# Shaping a nanobody against a DUF1905 protein

The target, a DUF1905 domain-containing protein from Nocardioides: MESAAAGGEPDGGGTWEFEAEPWPYETGSWVFVTLPEDVDEEVRLLSGPRRGFGSVRVEVSCGSSTWSTSVFPSADGFVLPLKAAVRRAELLEVGSPARFTLRLL

The starting nanobody: QVQLQESGGGLVQAGGSLRLSCAASGSTSSIITSGWYRQAPGKEREFVAAIFIRGLLRYADSVKGRFTISRDNAKNTVYLQMNSLKPEDTAVYYCAVILVSSIDRPYWGQGTQVTVSS

Predicted starting complex, target first:
Amino acid sequence: MESAAAGGEPDGGGTWEFEAEPWPYETGSWVFVTLPEDVDEEVRLLSGPRRGFGSVRVEVSCGSSTWSTSVFPSADGFVLPLKAAVRRAELLEVGSPARFTLRLL
Amino acid sequence: QVQLQESGGGLVQAGGSLRLSCAASGSTSSIITSGWYRQAPGKEREFVAAIFIRGLLRYADSVKGRFTISRDNAKNTVYLQMNSLKPEDTAVYYCAVILVSSIDRPYWGQGTQVTVSS
């Protein structure tokens, strides 16, 4: 008898953990990560129909930091802004992957 | 905070062209999405066009191929070039932006009237 059980995160609102590499927007005043393709697709499916500019509200955790923000459409999928305070607190550097937890609000 | 000033609206005959401008002032380095909406009398405000981060452009199906959105970063100005105008394009056109610092609340301009006569 073969077993086919697969575990998922029990969460009614959608929660994901992923690694992503911070990148600078334009002159570097703002820094973003791009959601990996699989996370991006699931966020689109679970967040419902797109309205207006199509942003999706999320709660994000990285290290000891947790904050509320939105992810926004881009040519490469949803992008997540990283606040300067969070970047300083968690030592996030452009080009160095970091681990994030993202939850739909 | 950001202030938006639209200009370029007016009266034009069907088949004609107009270029709308939206000049932004204030915390303009926080703008990550810029776009245009329009509202005809008795109708809901509808999406027209947007410029997103990393160069994604989107257009409503009704204007695709006729309208072009563009941005001049040096002037902090977004443009909507409207060609081949039709009477059904008649509306008040609103510039809107999303700031990364105030992600959940778009900032809107006052609107500019575009009237396309047959």

The target's strands present an aromatic patch (Trp23, Tyr25, Trp30, Phe32) and a stretch from Thr69 to Ser74 that includes Phe72. Its loops contribute Phe53 and the acidic Asp76. Both chains are numbered sequentially, without an antibody scheme.

All structures and effects on binding come from computation rather than experiment. Each step modifies the template, the best design so far, and is compared with it.

## CDR2 and its neighbors

Step 1 makes p.Leu56Tyr in CDR2, where leucine lies against target Pro73, Ser74 and Ala75. Computed binding goes up, and the variant becomes the template. Tyrosine covers the same residues, perhaps more fully with its flat ring. Elsewhere, binder Arg58 gains a hydrogen bond to the backbone of target Phe53, while binder Arg54 loses its salt bridge to target Asp76.

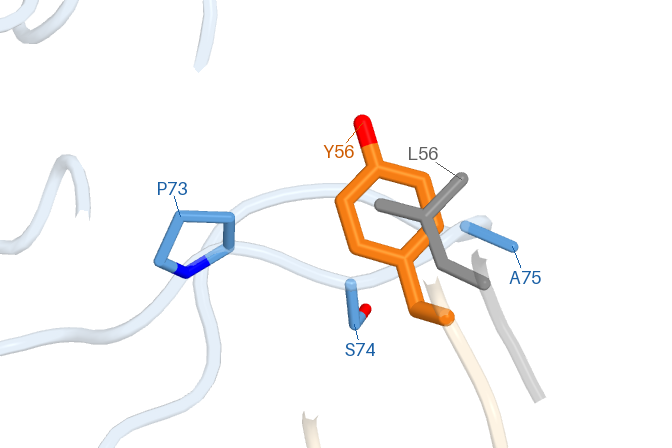
The p.Leu56Tyr substitution, with the old side chain gray, the new one orange, and target Pro73, Ser74 and Ala75 blue. Here and below, any dashes link polar atoms that lie close in one sampled model; some don't hold up in repeat predictions, and the text doesn't count them.

Step 2 pairs p.Ile53Asn in CDR2 with p.Val100Met in CDR3. The isoleucine touches target Tyr25, Trp30 and Phe32, and the valine touches Trp30. The pair scores below the template. Methionine adds target Phe32 and Pro81, but asparagine keeps only Tyr25. A polar amide may suit these rings poorly, although the two effects cannot be separated.

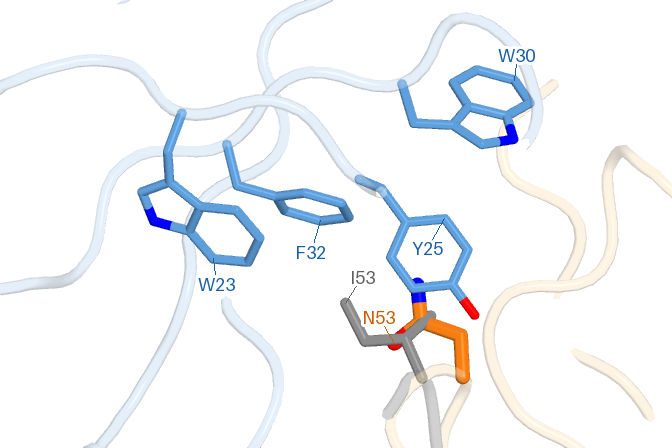
The p.Ile53Asn substitution beside target Trp23, Tyr25, Trp30 and Phe32.

Step 3, p.Arg58Ser, replaces a CDR2 arginine that hydrogen-bonds to the backbone of target Gly52 and Phe53. The variant is predicted to bind more weakly. Serine makes no lasting contact and is probably too short to reach this loop. Binder Tyr37 gains a hydrogen bond and Arg54 recovers its salt bridge, apparently without making up the loss.

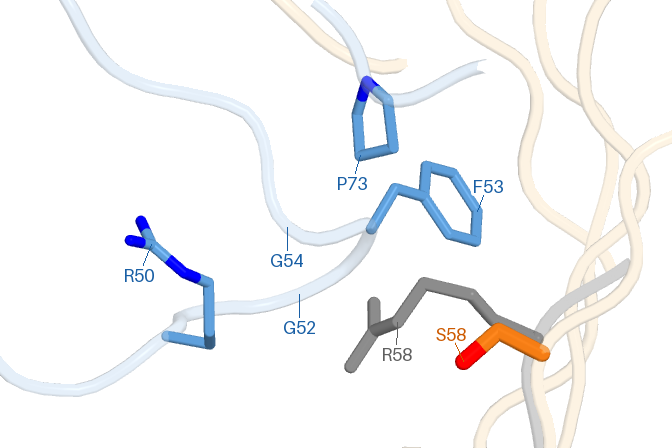
The p.Arg58Ser substitution near target Gly52, Phe53 and Gly54.

Step 4 introduces p.Ile32Trp in CDR1, where isoleucine meets target Trp30, Phe32 and Phe72. The design ranks worse. The new ring trades target Trp30 for Val79, suggesting that the smaller side chain fits better among these aromatics.

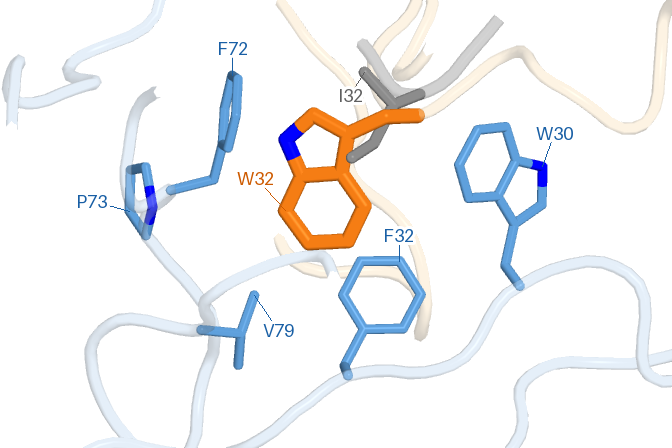
The p.Ile32Trp substitution among target Trp30, Phe32, Phe72 and Val79.

Step 5 makes p.Ile53Ala, at the isoleucine facing target Tyr25, Trp30 and Phe32. Computed binding goes down. Alanine still touches the first two and bonds to Tyr25 through its backbone, but loses Phe32. The patch seems to need more nonpolar surface than a methyl group offers.

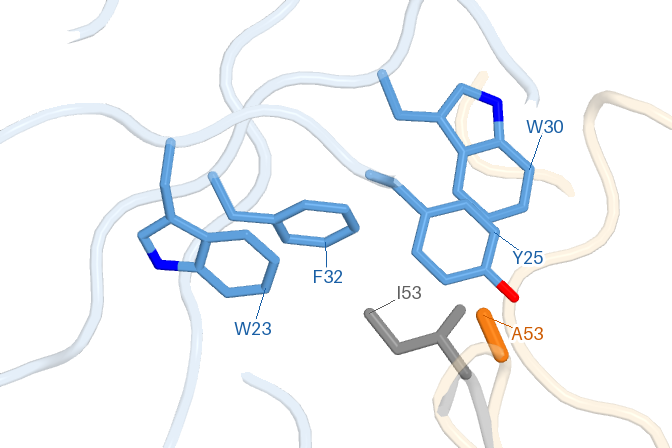
The p.Ile53Ala substitution facing target Tyr25, Trp30 and Phe32.

## CDR2 and CDR3 along the target's strands

Step 6 combines p.Phe52Gly in CDR2 with p.Ile103Leu in CDR3. The phenylalanine contacts target Phe53 and Pro73, and the isoleucine contacts Thr69, Phe72 and Pro81. Computed binding is about level, so the template stays. Glycine has no stable partner, and leucine retains only Phe72. Gains nearby may compensate: binder Ile53 forms a backbone hydrogen bond with target Ala75, and the salt bridge to target Asp76 returns.

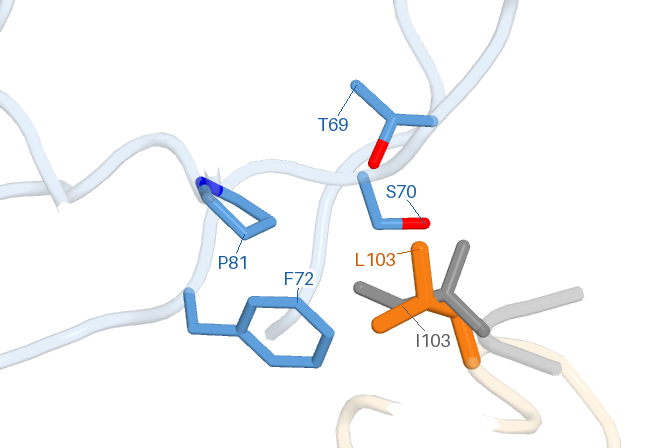
The p.Ile103Leu substitution beside target Thr69, Ser70, Phe72 and Pro81.

Step 7 changes two isoleucines through p.Ile53Phe and p.Ile103Thr. The first rests on target Tyr25, Trp30 and Phe32, the second on Thr69, Phe72 and Pro81. The variant scores above the template and replaces it. Phenylalanine keeps the aromatic contacts, reaches target Val79 and bonds to Tyr25 through its backbone. Threonine keeps Phe72 and hydrogen-bonds to the backbone of target Ser70, while binder Arg54 regains its salt bridge. Fuller packing, the polar bonds or both could explain the gain. Each chain now has its own Phe53.

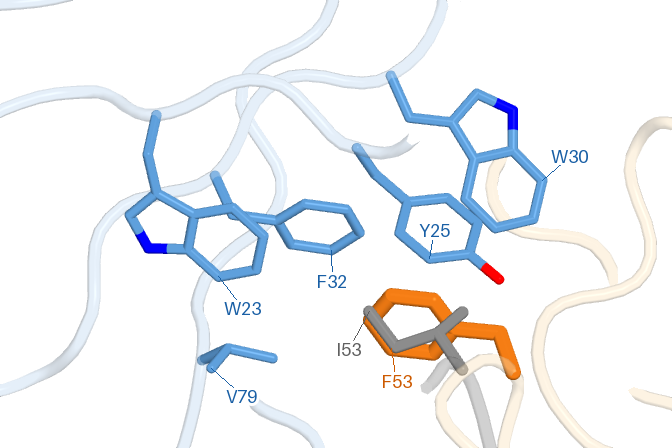
The p.Ile53Phe substitution among target Tyr25, Trp30, Phe32 and Val79.

Step 8 joins p.Phe52Ile with p.Tyr56Val. Binder Phe52 touches target Phe53, Phe72 and Pro73, while Tyr56 covers target Pro73 through Ala75. Computed binding goes down sharply. Isoleucine keeps only Pro73, valine loses Pro73, and binder Arg58 loses its bond to target Phe53. Removing both rings may leave this surface too thinly covered.

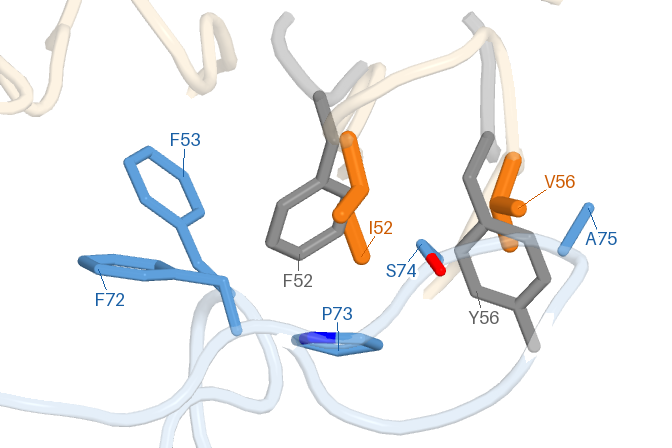
The p.Phe52Ile and p.Tyr56Val substitutions with target Phe53 and Phe72 through Ala75.

## CDR1 and the residues around the target's Phe53 loop

Step 9 again makes p.Phe52Ile, now with p.Ser30Asn in CDR1. The phenylalanine contacts target Phe53, Phe72 and Pro73, and the serine only grazes Trp30. This design ranks better, and both substitutions carry forward. Asparagine remains marginal and isoleucine again keeps only Pro73, so the contacts do not readily explain the gain, though binder Phe53 now reaches target Trp23. The comparison suggests that losing Tyr56 is the main liability in step 8.

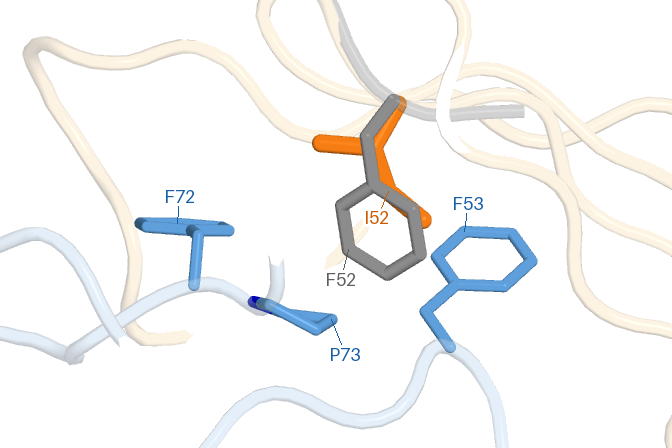
The p.Phe52Ile substitution near target Phe53, Phe72 and Pro73.

Step 10 brings p.Thr33Val in CDR1 and p.Pro106Leu in CDR3. Threonine touches target Phe53, whereas proline has no persistent contact. The variant is predicted to bind more tightly and becomes the template. Both new side chains meet target Phe53, and valine also reaches Phe72. Binder Thr103 gains hydrogen bonds to target Thr69 and Ser70. A more complete hydrophobic pocket around the loop's ring is a plausible reason, though neither substitution is tested alone.

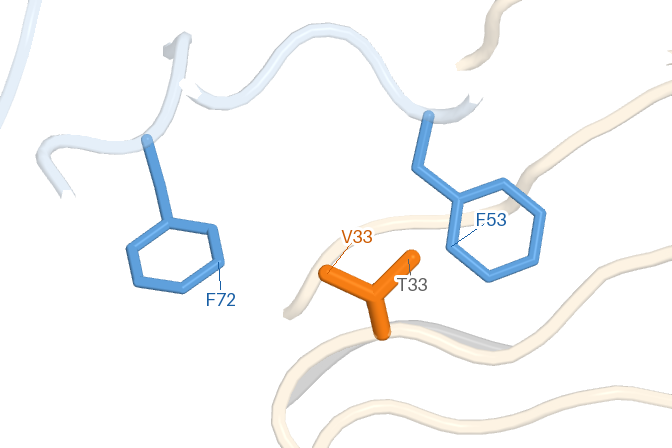
The p.Thr33Val substitution beside target Phe53 and Phe72.

## The aromatic patch and the Asp76 edge

Step 11 couples p.Phe53Trp with p.Thr103Leu. The phenylalanine lies on target Tyr25, Trp30, Phe32 and Val79, while the threonine bonds to Thr69 and Ser70 and touches Phe72. The pair scores far below the template. Tryptophan exchanges target Trp30 for Trp23, and leucine meets Phe72 and Pro81 without any hydrogen bonds. The salt bridge also disappears. An oversized ring and a missing hydroxyl are both possible causes.

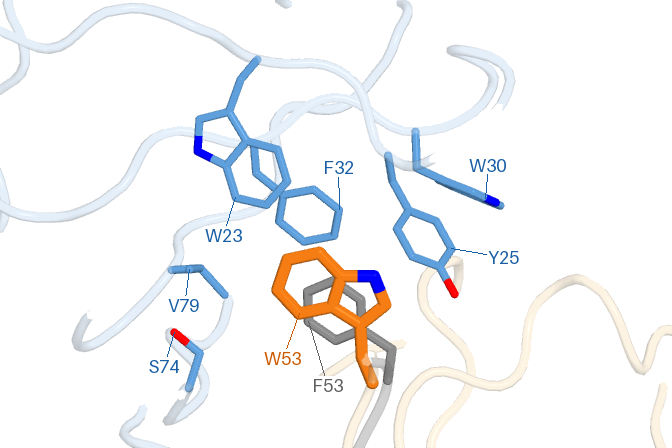
The p.Phe53Trp substitution among target Trp23, Tyr25, Trp30, Phe32 and Val79.

Step 12 makes p.Ala50Val and p.Arg54Lys in CDR2. Alanine touches target Phe53, and arginine lies along target Trp23 and Tyr25 while pairing with Asp76. The design ranks worse. Valine keeps alanine's contact, but lysine merely brushes Tyr25, and binder Arg58 loses its hold on target Phe53. Charge alone may not replace arginine's flat guanidinium group, or valine may disturb the pocket.

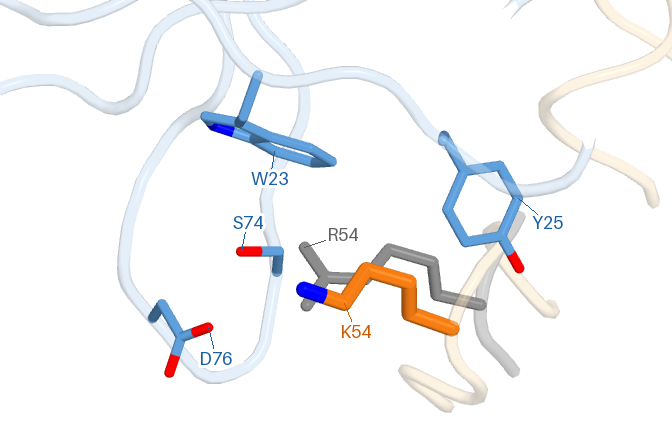
The p.Arg54Lys substitution near target Trp23, Tyr25 and Asp76.

Step 13 applies p.Ala50Tyr and p.Arg54Tyr to the same alanine, against target Phe53, and arginine, against target Trp23, Tyr25 and Asp76. The variant is predicted to bind much more weakly. Binder Tyr50 adds target Pro73. Binder Tyr54 spreads over target Tyr25, Phe32, Ser74 and Val79 and bonds to the Pro73 backbone, but cannot form a salt bridge. The lost charge or crowding at position 50 probably outweighs the added contacts.

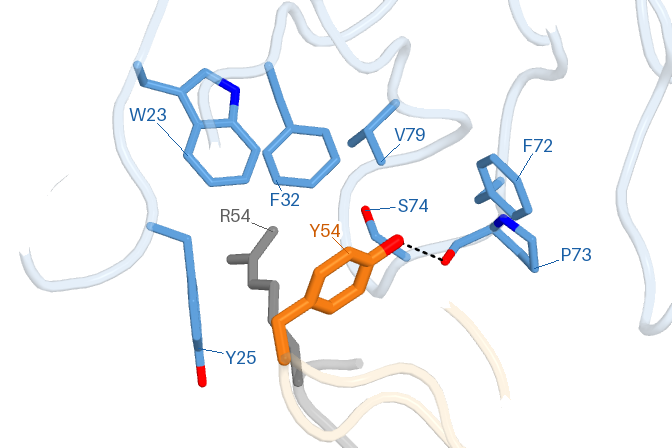
The p.Arg54Tyr substitution with target Tyr25, Phe32, Pro73, Ser74 and Val79.

Step 14, p.Phe53Leu, changes only the ring that contacts target Tyr25, Trp30, Phe32 and Val79. Computed binding goes down. Leucine gains a backbone bond to Tyr25 but misses Trp30 and Val79, and the neighboring salt bridge is lost. Phenylalanine's reach and flat shape appear to matter beyond simple hydrophobicity.

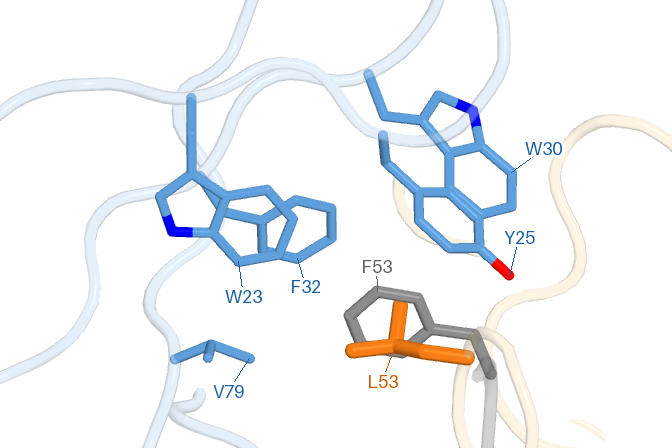
The p.Phe53Leu substitution facing target Tyr25, Trp30, Phe32 and Val79.

Step 15 combines p.Gly35Arg in CDR1 with p.Arg54Met. Glycine scarcely reaches target Phe53, and Arg54 engages target Trp23, Tyr25 and Asp76. The design ranks far worse. Methionine keeps the aromatic contacts and adds target Ser74, but has no charge to offer Asp76. The new arginine meets target Phe53 as binder Val33 and Ala50 lose it, suggesting that it disrupts the pocket. Either change could be responsible.

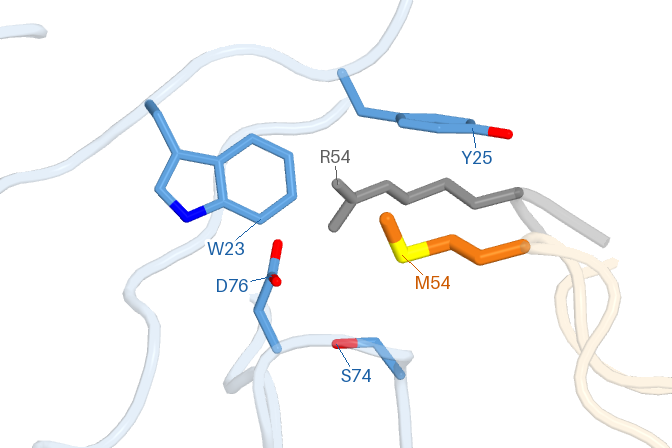
The p.Arg54Met substitution beside target Trp23, Tyr25, Ser74 and Asp76.

Step 16 makes p.Phe53Ile and p.Leu106Ile. The phenylalanine spans target Tyr25, Trp30, Phe32 and Val79, and the leucine touches target Phe53. The pair scores below the template. Binder Ile53 keeps only Tyr25 and Phe32. Ile106 still reaches target Phe53, although binder Ala96 no longer does. Reduced coverage of the patch echoes step 14, but position 106 may contribute.

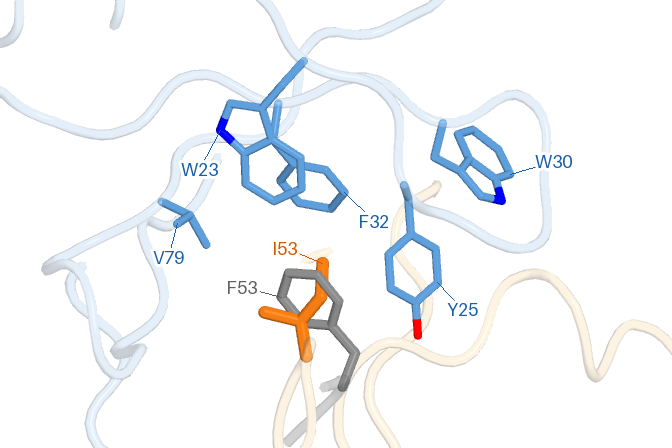
The p.Phe53Ile substitution among target Tyr25, Trp30, Phe32 and Val79.

## The whole interface

The best design is the template from step 10, which ranks far better than the start in computed binding. It carries p.Ser30Asn, p.Thr33Val, p.Phe52Ile, p.Ile53Phe, p.Leu56Tyr, p.Ile103Thr and p.Pro106Leu.

Its sequence: QVQLQESGGGLVQAGGSLRLSCAASGSTSNIIVSGWYRQAPGKEREFVAAIIFRGYLRYADSVKGRFTISRDNAKNTVYLQMNSLKPEDTAVYYCAVILVSSTDRLYWGQGTQVTVSS

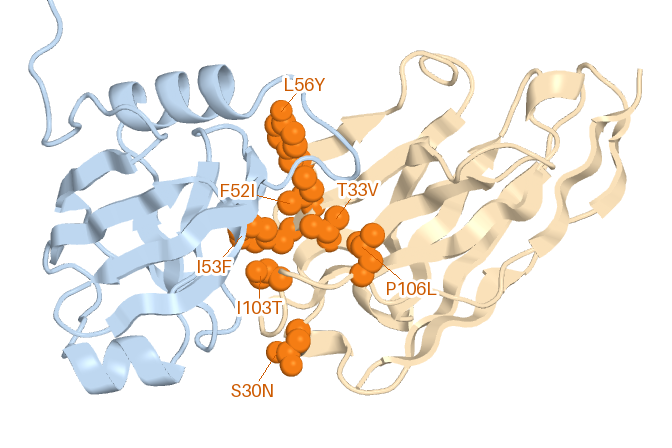
The final complex, with the target pale blue, the binder pale orange, and side chains that differ from the start as orange spheres.

The modelled interface is confident, and the predictions favor a binder that covers two hydrophobic regions. Target Phe53 is enclosed by binder Val33, Tyr37, Phe47, Ala50, Ala96, Ile98 and Leu106. The aromatic patch takes binder Ile32, Phe53 and Val100, and the highest-ranked designs have phenylalanine at position 53.

Around these regions, the predictions favor specific polar partners: binder Arg54 for target Asp76, binder Arg58 for the backbone of target Gly52 and Phe53, and binder Thr103 for target Thr69 and Ser70. Binder position 56 does best with tyrosine over target Pro73 through Ala75.

Single substitutions argue against tryptophan at binder position 32, alanine or leucine at 53, and serine at 58. Less certainly, because they are changed only in pairs, the predictions also favor keeping positions 35 and 50 small and retaining Arg54 and Thr103.